The target is a DUF4258 domain-containing protein from Hyphomicrobiales, and the sequence below may be one domain of it. The binder is a nanobody, a single antibody domain that grips mainly with three loops, CDR1 to CDR3. Residues are counted sequentially along each chain, so antibody numbering schemes do not apply.

Target sequence: MSNIIPMKAPQPKKLSRQEFKNHVLKLLETGQVKVTAHLRRDHPERAISFRQIEMCLEKGTVQTDPFLNAYGNWQGEIYRHMAGQELIVVAALEWEEQVIVITAFEP

Starting binder sequence: EVQLVESGGGLVQAGGSLRLSCVASGITSRLRAMAWYRQPPGNERDWVATILNTNTDYADSVKGRFTVSRDNAKNTLYLQMNSLEPEDTATYYCWDDYDGIWGQGTLVTVSS

Modelled complex:
């Protein structure tokens, strides 16, 4: 019997909106999320919270076709509208390692 | 109700070290998005350090001297402060970025 070492799937050269969302959801389930845009905040109680970002990642809709960014990561925008609040989270996938939240804002 | 209680502040000579603790109580154990802030006397509250899941980041003024960490089993966030300088004198607050909660603060005084 051969020894099988688990390997990450290679990063695809094409990625649909639904595939992007599915990978975001998978990584979110295990807490593999990095939020660099929110690490330095002067007034954190006025900023978009990690709870709001998580809800947008989980329940939002990928608005535009994902693309490979300058770092070679699949990047997309996830949009959510709830009770008069709109939120866009710009996220990138470090393939099968983590979701990088690049920024979040209210449009 | 979630509460955050800081401790470990005190008077220390320049060059010394302190470790601050922030204990979370209540129904939350969401220490995965936590930060330290400080308010120098007569000044606005400034960001010091953040820990999000496994990622950490620091204000330029404390990089290499301060380390944020947590112990999930104890629901405790730590700030290890080394090579303290008089400008580090402040009330230090922890912040829960998931539930939007401030702690009450712990005073650190660094004498020259």

The structures and the verdicts on them are all computed; no binding has been measured, and whether any of these designs binds is unknown.

The target site mixes grease and charge. L39, P44 and F50 offer hydrophobic surface, V33 to V35 form a strand, and R41, R51, E45 and E54 supply charges. In the starting model, binder D97 (CDR3) pairs with target R41 and D99 with R51, while Y98 lies over F50, R51 and E54. Binder W95 and W102 cover P44. From CDR2, L52 reaches K34, V35 and F50, and N53 bonds to the backbone of G31 and V33. This is the first current lead; each mutant is compared with the lead of its moment.

The first mutant is D97K+Y98G, in the middle of CDR3. D97 makes a salt bridge with target R41 and hydrogen bonds with F50's backbone; Y98 packs on F50, R51 and E54 and bonds to E54. The modelled interface deteriorates sharply, and the lead stays. No trustworthy pose emerges, so new contacts cannot be read. A likely reason is that K97 puts positive charge near R41 while G98 removes an aromatic ring.

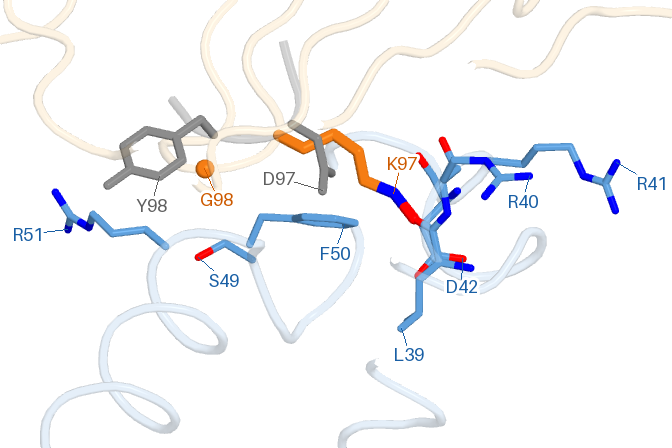
The old side chains (gray) and the edits D97K and Y98G (orange) beside target R41, F50 and R51 (blue). Throughout, dashed lines are the polar contacts of just the one model drawn; a bond that most other predictions lack is treated as absent in the text.

Next comes R32N+D97N. R32, in CDR1, pairs with target E54, and D97 holds R41 and F50 as before. The modelled interface deteriorates, so the lead is unchanged. The model is unsure where this mutant sits. Both edits swap a charge for a neutral amide, which plausibly costs two salt bridges.

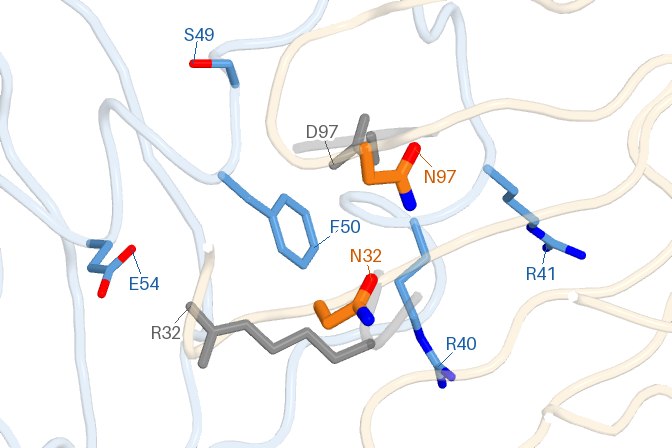
The edits R32N and D97N near target R41, F50 and E54.

N53G+D97Q tests CDR2 and CDR3 together. The N53 side chain bonds to the backbone of target G31 and V33; D97 is the same anchor to R41 and F50. The modelled interface deteriorates by a wide margin, and both edits are dropped. The placement is too uncertain to list contacts. Glycine has no side chain to replace N53's bonds, and glutamine has no charge for R41; either could contribute.

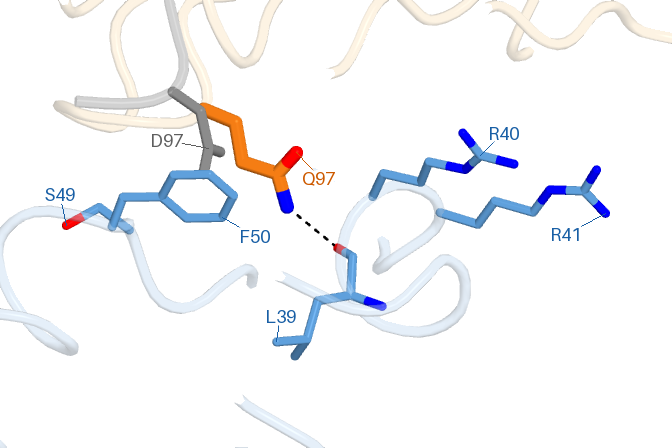
The edit D97Q beside target R40, R41 and F50.

S29G+R32N+N53G+D97Q keeps that pair and adds two CDR1 edits. S29 has no steady target contact; R32 pairs with E54, and N53 and D97 bond as described. The modelled interface deteriorates, though less drastically than with the pair alone, and the lead stands. The binder shifts. Q97 packs on target R40 and F50 and keeps a backbone-to-backbone bond with F50, but residues 29, 32 and 53 touch nothing steadily. The lost polar and charged contacts probably outweigh W95's new packing on A47 and I48.

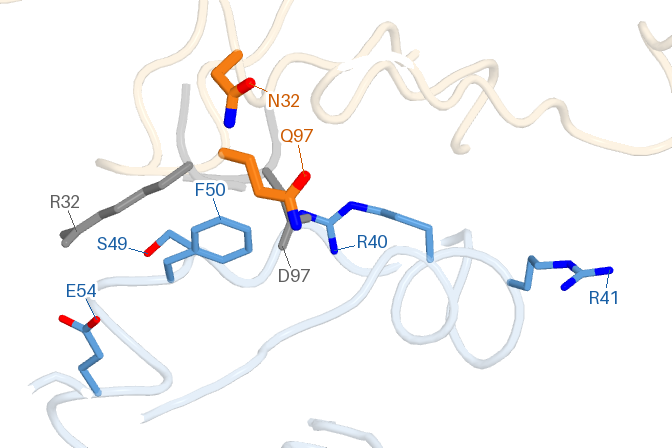
The edits R32N and D97Q near target R40, R41, F50 and E54.

D97Y+D99N changes both CDR3 acids, which pair with target R41 and R51 respectively. The modelled interface improves, and both edits carry forward. In a shifted pose, Y97 packs on L39 and F50, and its side chain bonds to R40's backbone; N99 bonds to R51. An aromatic ring against greasy L39 and F50 may repay the lost charge, but the two edits are not separated.

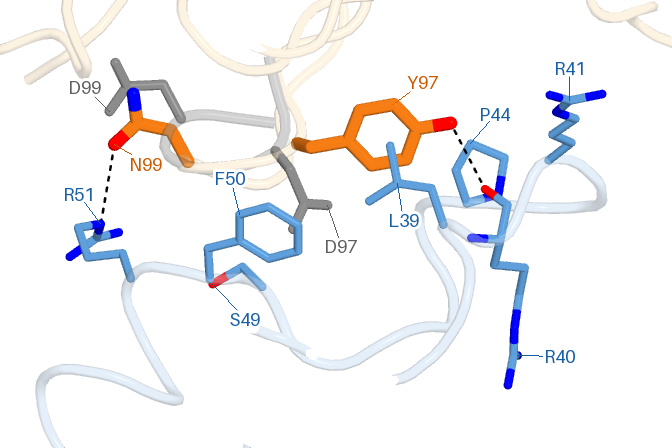
The edits D97Y and D99N beside target L39, R40, F50 and R51.

From this new lead, L52F+G100R enlarges two side chains. L52 now only grazes target L39, and G100 only grazes S49. The modelled interface deteriorates severely, and neither edit is kept. No reliable pose is found. The added bulk, or R100's positive charge near target arginines, may be hard to fit here; the mutant cannot say which.

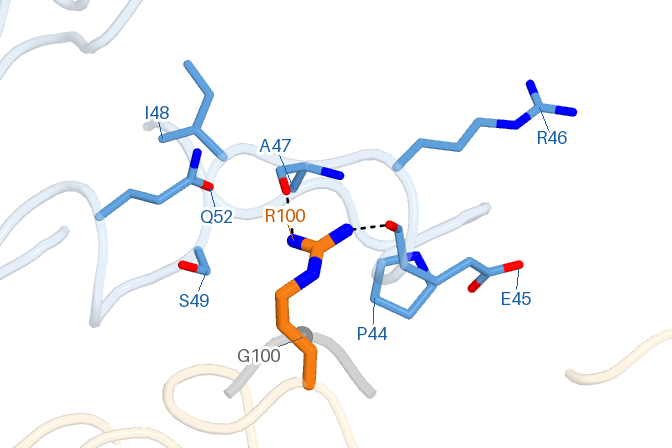
The edit G100R beside target P44, E45, A47 and S49.

L52F+D57N+Y97G+Y98F spans CDR2 and CDR3. L52 grazes L39, D57 forms a salt bridge with R41, Y97 covers L39 and F50, and Y98 packs on F50 and R51 and bonds to E54. The modelled interface deteriorates heavily; the current lead survives. Its contacts cannot be trusted. G97 lacks a ring and N57 lacks a charge, both plausible losses.

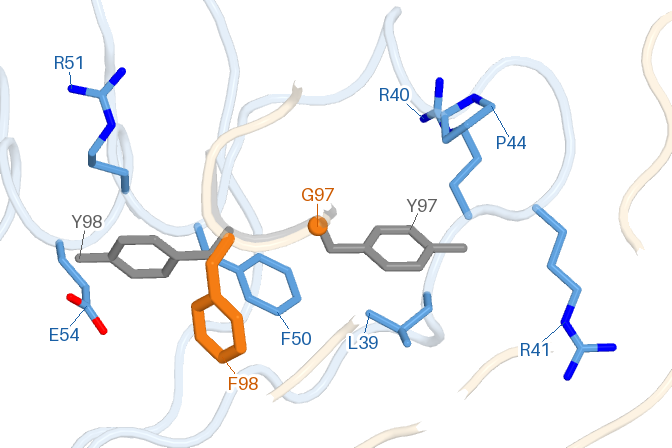
The edits Y97G and Y98F, laid onto the earlier pose, near target L39, F50, R51 and E54.

D57L+W95Y follows. D57 pairs with target R41, and W95 packs on P44 and E45. The modelled interface deteriorates, leaving the lead in place. Y95 still packs on P44 and E45 and even gains bonds to their backbone, but L57 hardly meets R41, and Y97 loses its bond to R40's backbone. Leucine cannot answer R41's charge, which is the likelier weakness.

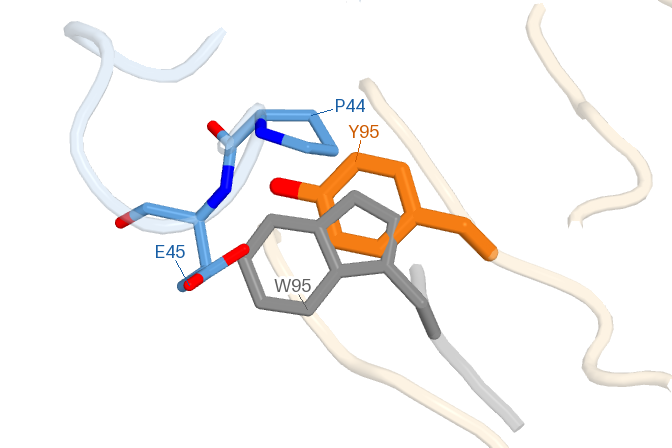
The edit W95Y beside target P44 and E45.

R32N+N53G+Y97D+N99D restores both original CDR3 acids. In the current lead, R32 and N53 have no steady target contact, Y97 packs on L39 and F50, and N99 bonds to R51. The modelled interface deteriorates badly, and all four edits are set aside. With no dependable pose, the contacts do not explain why; losing the Y97 ring is one possibility.

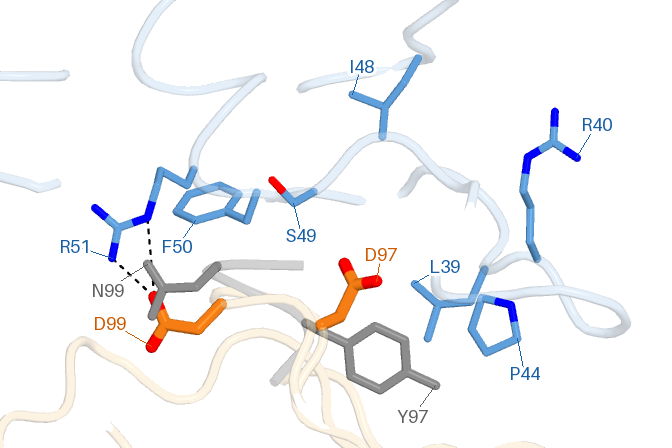
The edits Y97D and N99D near target L39, F50 and R51.

D57Y+Y97M+Y98R+N99D alters four residues around the target arginines. D57 pairs with R41, Y97 packs on L39 and F50, Y98 packs on F50 and R51, and N99 bonds to R51. The modelled interface deteriorates greatly; the lead remains. The pose is unresolved. Removing D57's negative charge while adding a positive one at 98 probably suits R41 and R51 poorly.

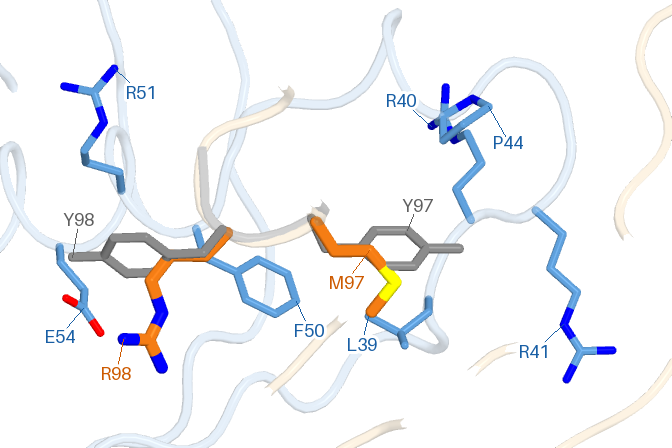
The edits Y97M and Y98R, laid onto the earlier pose, near target R41, F50 and R51.

A33W+Y98E pairs a CDR1 edit with a CDR3 edit. Small A33 packs on target F50, and Y98 touches F50 and R51 and bonds to E54. The modelled interface deteriorates by a large amount, so nothing carries over. No convincing pose appears. E98 could meet repulsion from E54, while W33 may be too bulky; the blame cannot be divided.

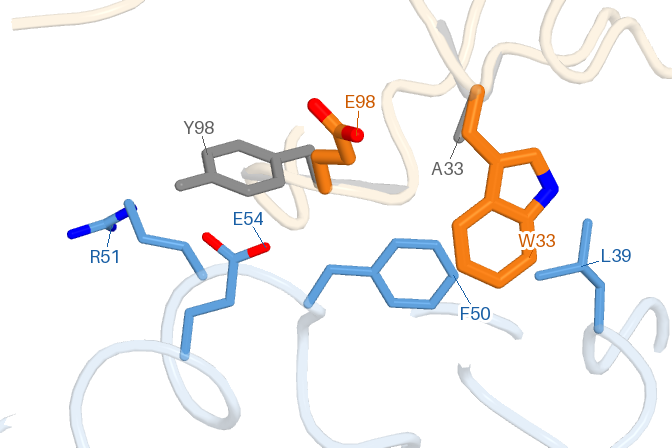
The edits A33W and Y98E, laid onto the earlier pose, near target F50, R51 and E54.

R32N+L52F is next. R32 has no steady target contact in this lead, and L52 only grazes L39. The modelled interface improves, and both edits join the lead. N32 still makes no steady contact, whereas F52 packs on target T36 and L39. The larger aromatic side chain probably fills space that leucine left, although R32N has not been tested apart from it.

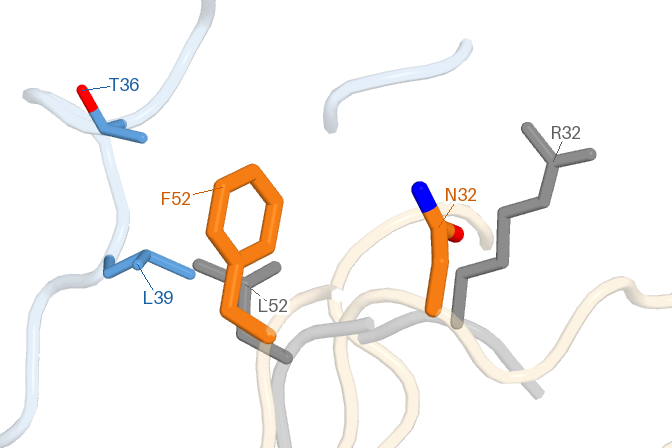
The edits R32N and L52F, with target T36 and L39.

Y97R+Y98R replaces neighboring tyrosines. Y97 packs on L39 and F50 and bonds to R40's backbone; Y98 packs on F50, R51 and E54. The modelled interface deteriorates profoundly, and the tyrosines stay. The model offers no settled arrangement. Two added positive charges close to R40, R41 and R51 likely repel.

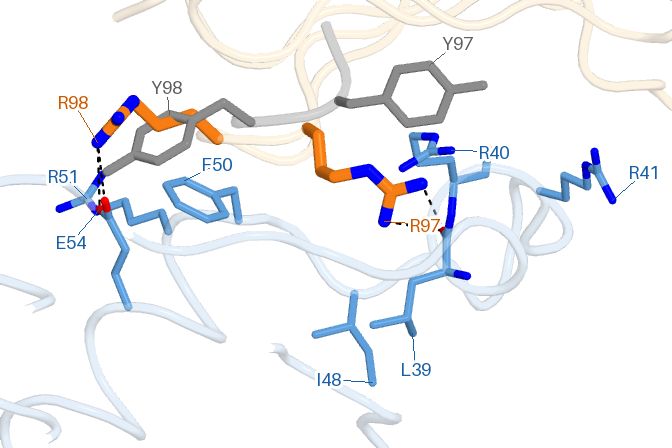
The edits Y97R and Y98R near target R40, R41, F50 and R51.

D57S+Y97L+Y98W+N99A trims polarity across the same patch. D57 pairs with R41, the two tyrosines cover L39, F50, R51 and E54, and N99 brushes S49 and R51. The modelled interface deteriorates steeply; the lead is untouched. Its pose is not credible enough to interpret. Losing D57's charge and Y97's ring together is a reasonable suspect.

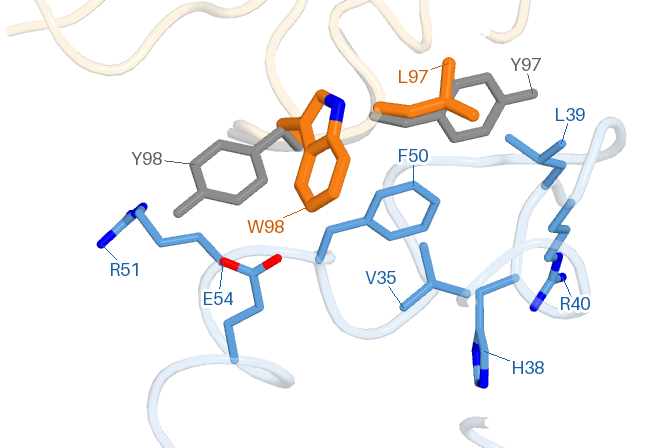
The edits Y97L and Y98W, laid onto the earlier pose, near target L39, F50, R51 and E54.

A33Y+N55D+Y97D+G100R touches all three loops. A33 packs on F50, N55 has no steady contact, Y97 packs on L39 and F50, and G100 grazes S49. The modelled interface improves, and all four edits carry forward. In a shifted pose, Y33 packs on L39, R41 and F50, D97 pairs with R41 again, and D55 makes only slight contact. R100 packs on E45 and S49 and bonds to the backbone of P44, E45 and A47, despite sitting near like-charged R41. Y33 may supply the aromatic cover that Y97 gave up.

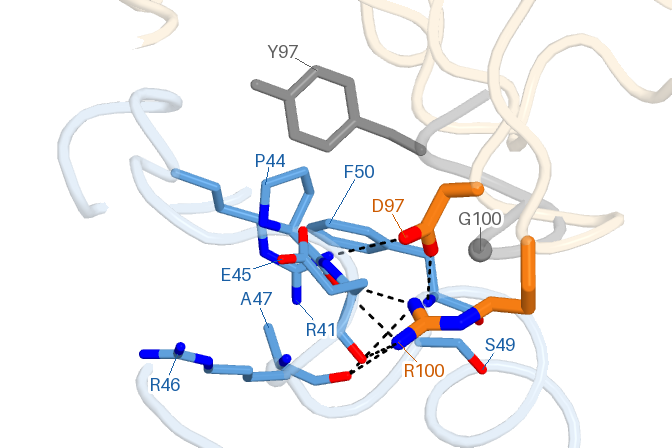
The edits Y97D and G100R beside target R41, P44, E45, A47 and F50.

L31E+F52P+N53S+D55P reworks CDR1 and CDR2. L31 packs on target V33; F52 packs on V33, V35, L39 and F50; N53 bonds to the backbone of G31 and V33; D55 makes slight contact. The modelled interface deteriorates dramatically, and the lead holds. All four new residues lack steady contacts, and Y33 loses L39 while gaining a bond to E54. Replacing greasy L31 and F52 with a charge and a smaller ring probably strips cover from the valines.

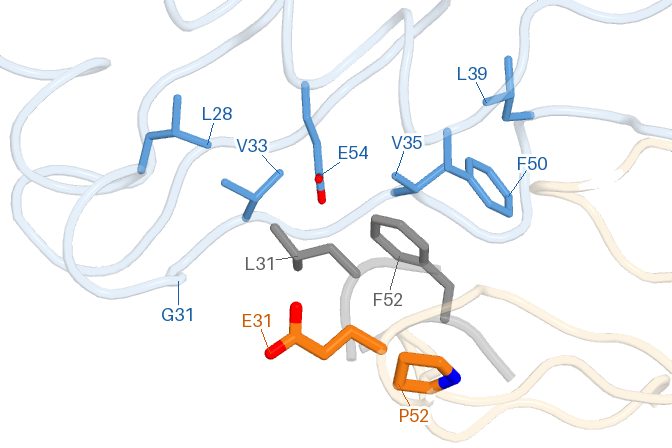
The edits L31E and F52P near target V33, V35, L39 and F50.

The best design overall is therefore the A33Y+N55D+Y97D+G100R mutant, with R32N, L52F and D99N inherited from earlier leads. It is predicted to be far better than the start, with moderate confidence in its interface.

Best binder sequence: EVQLVESGGGLVQAGGSLRLSCVASGITSRLNYMAWYRQPPGNERDWVATIFNTDTDYADSVKGRFTVSRDNAKNTLYLQMNSLEPEDTATYYCWDDYNRIWGQGTLVTVSS

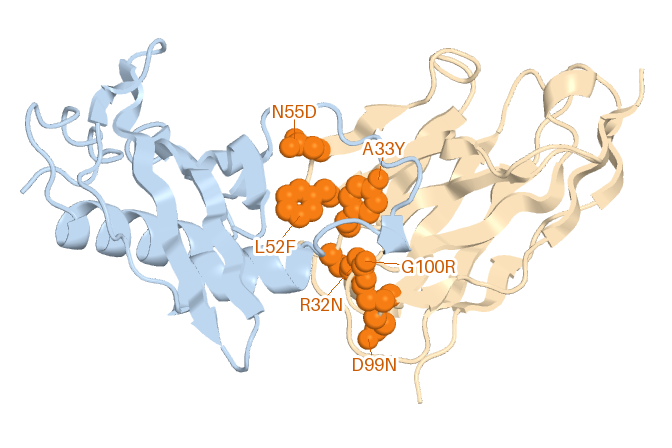
The whole complex, with the target pale blue, the binder pale orange and the side chains that differ from the start as orange spheres.

The predictions favor a binder that covers target L39 and F50 with aromatic side chains and answers R41 with negative charge. Position 52 favors phenylalanine, which also reaches V33 and V35; proline there is a poor bet. Position 33 accepts tyrosine, while tryptophan failed only alongside Y98E. At 97, aspartate suits R41 and tyrosine suits L39 and F50, each depending on its surroundings; lysine, arginine, small and uncharged non-aromatic replacements all appeared in losing mutants. Keep Y98 and D57, since every mutant replacing either lost, though always with other edits. Keep N53 for the backbone of G31 and V33, with the same caution. W95 and W102 cover P44, and tyrosine at 95 keeps that contact without a proven benefit. Arginine at 100 can reach the P44 to A47 stretch, but it lost in one setting and won in another, so it needs the right partners. Above all, avoid adding positive charge at 97 or 98, near the target's arginines, and avoid giving up aromatic cover without replacing it.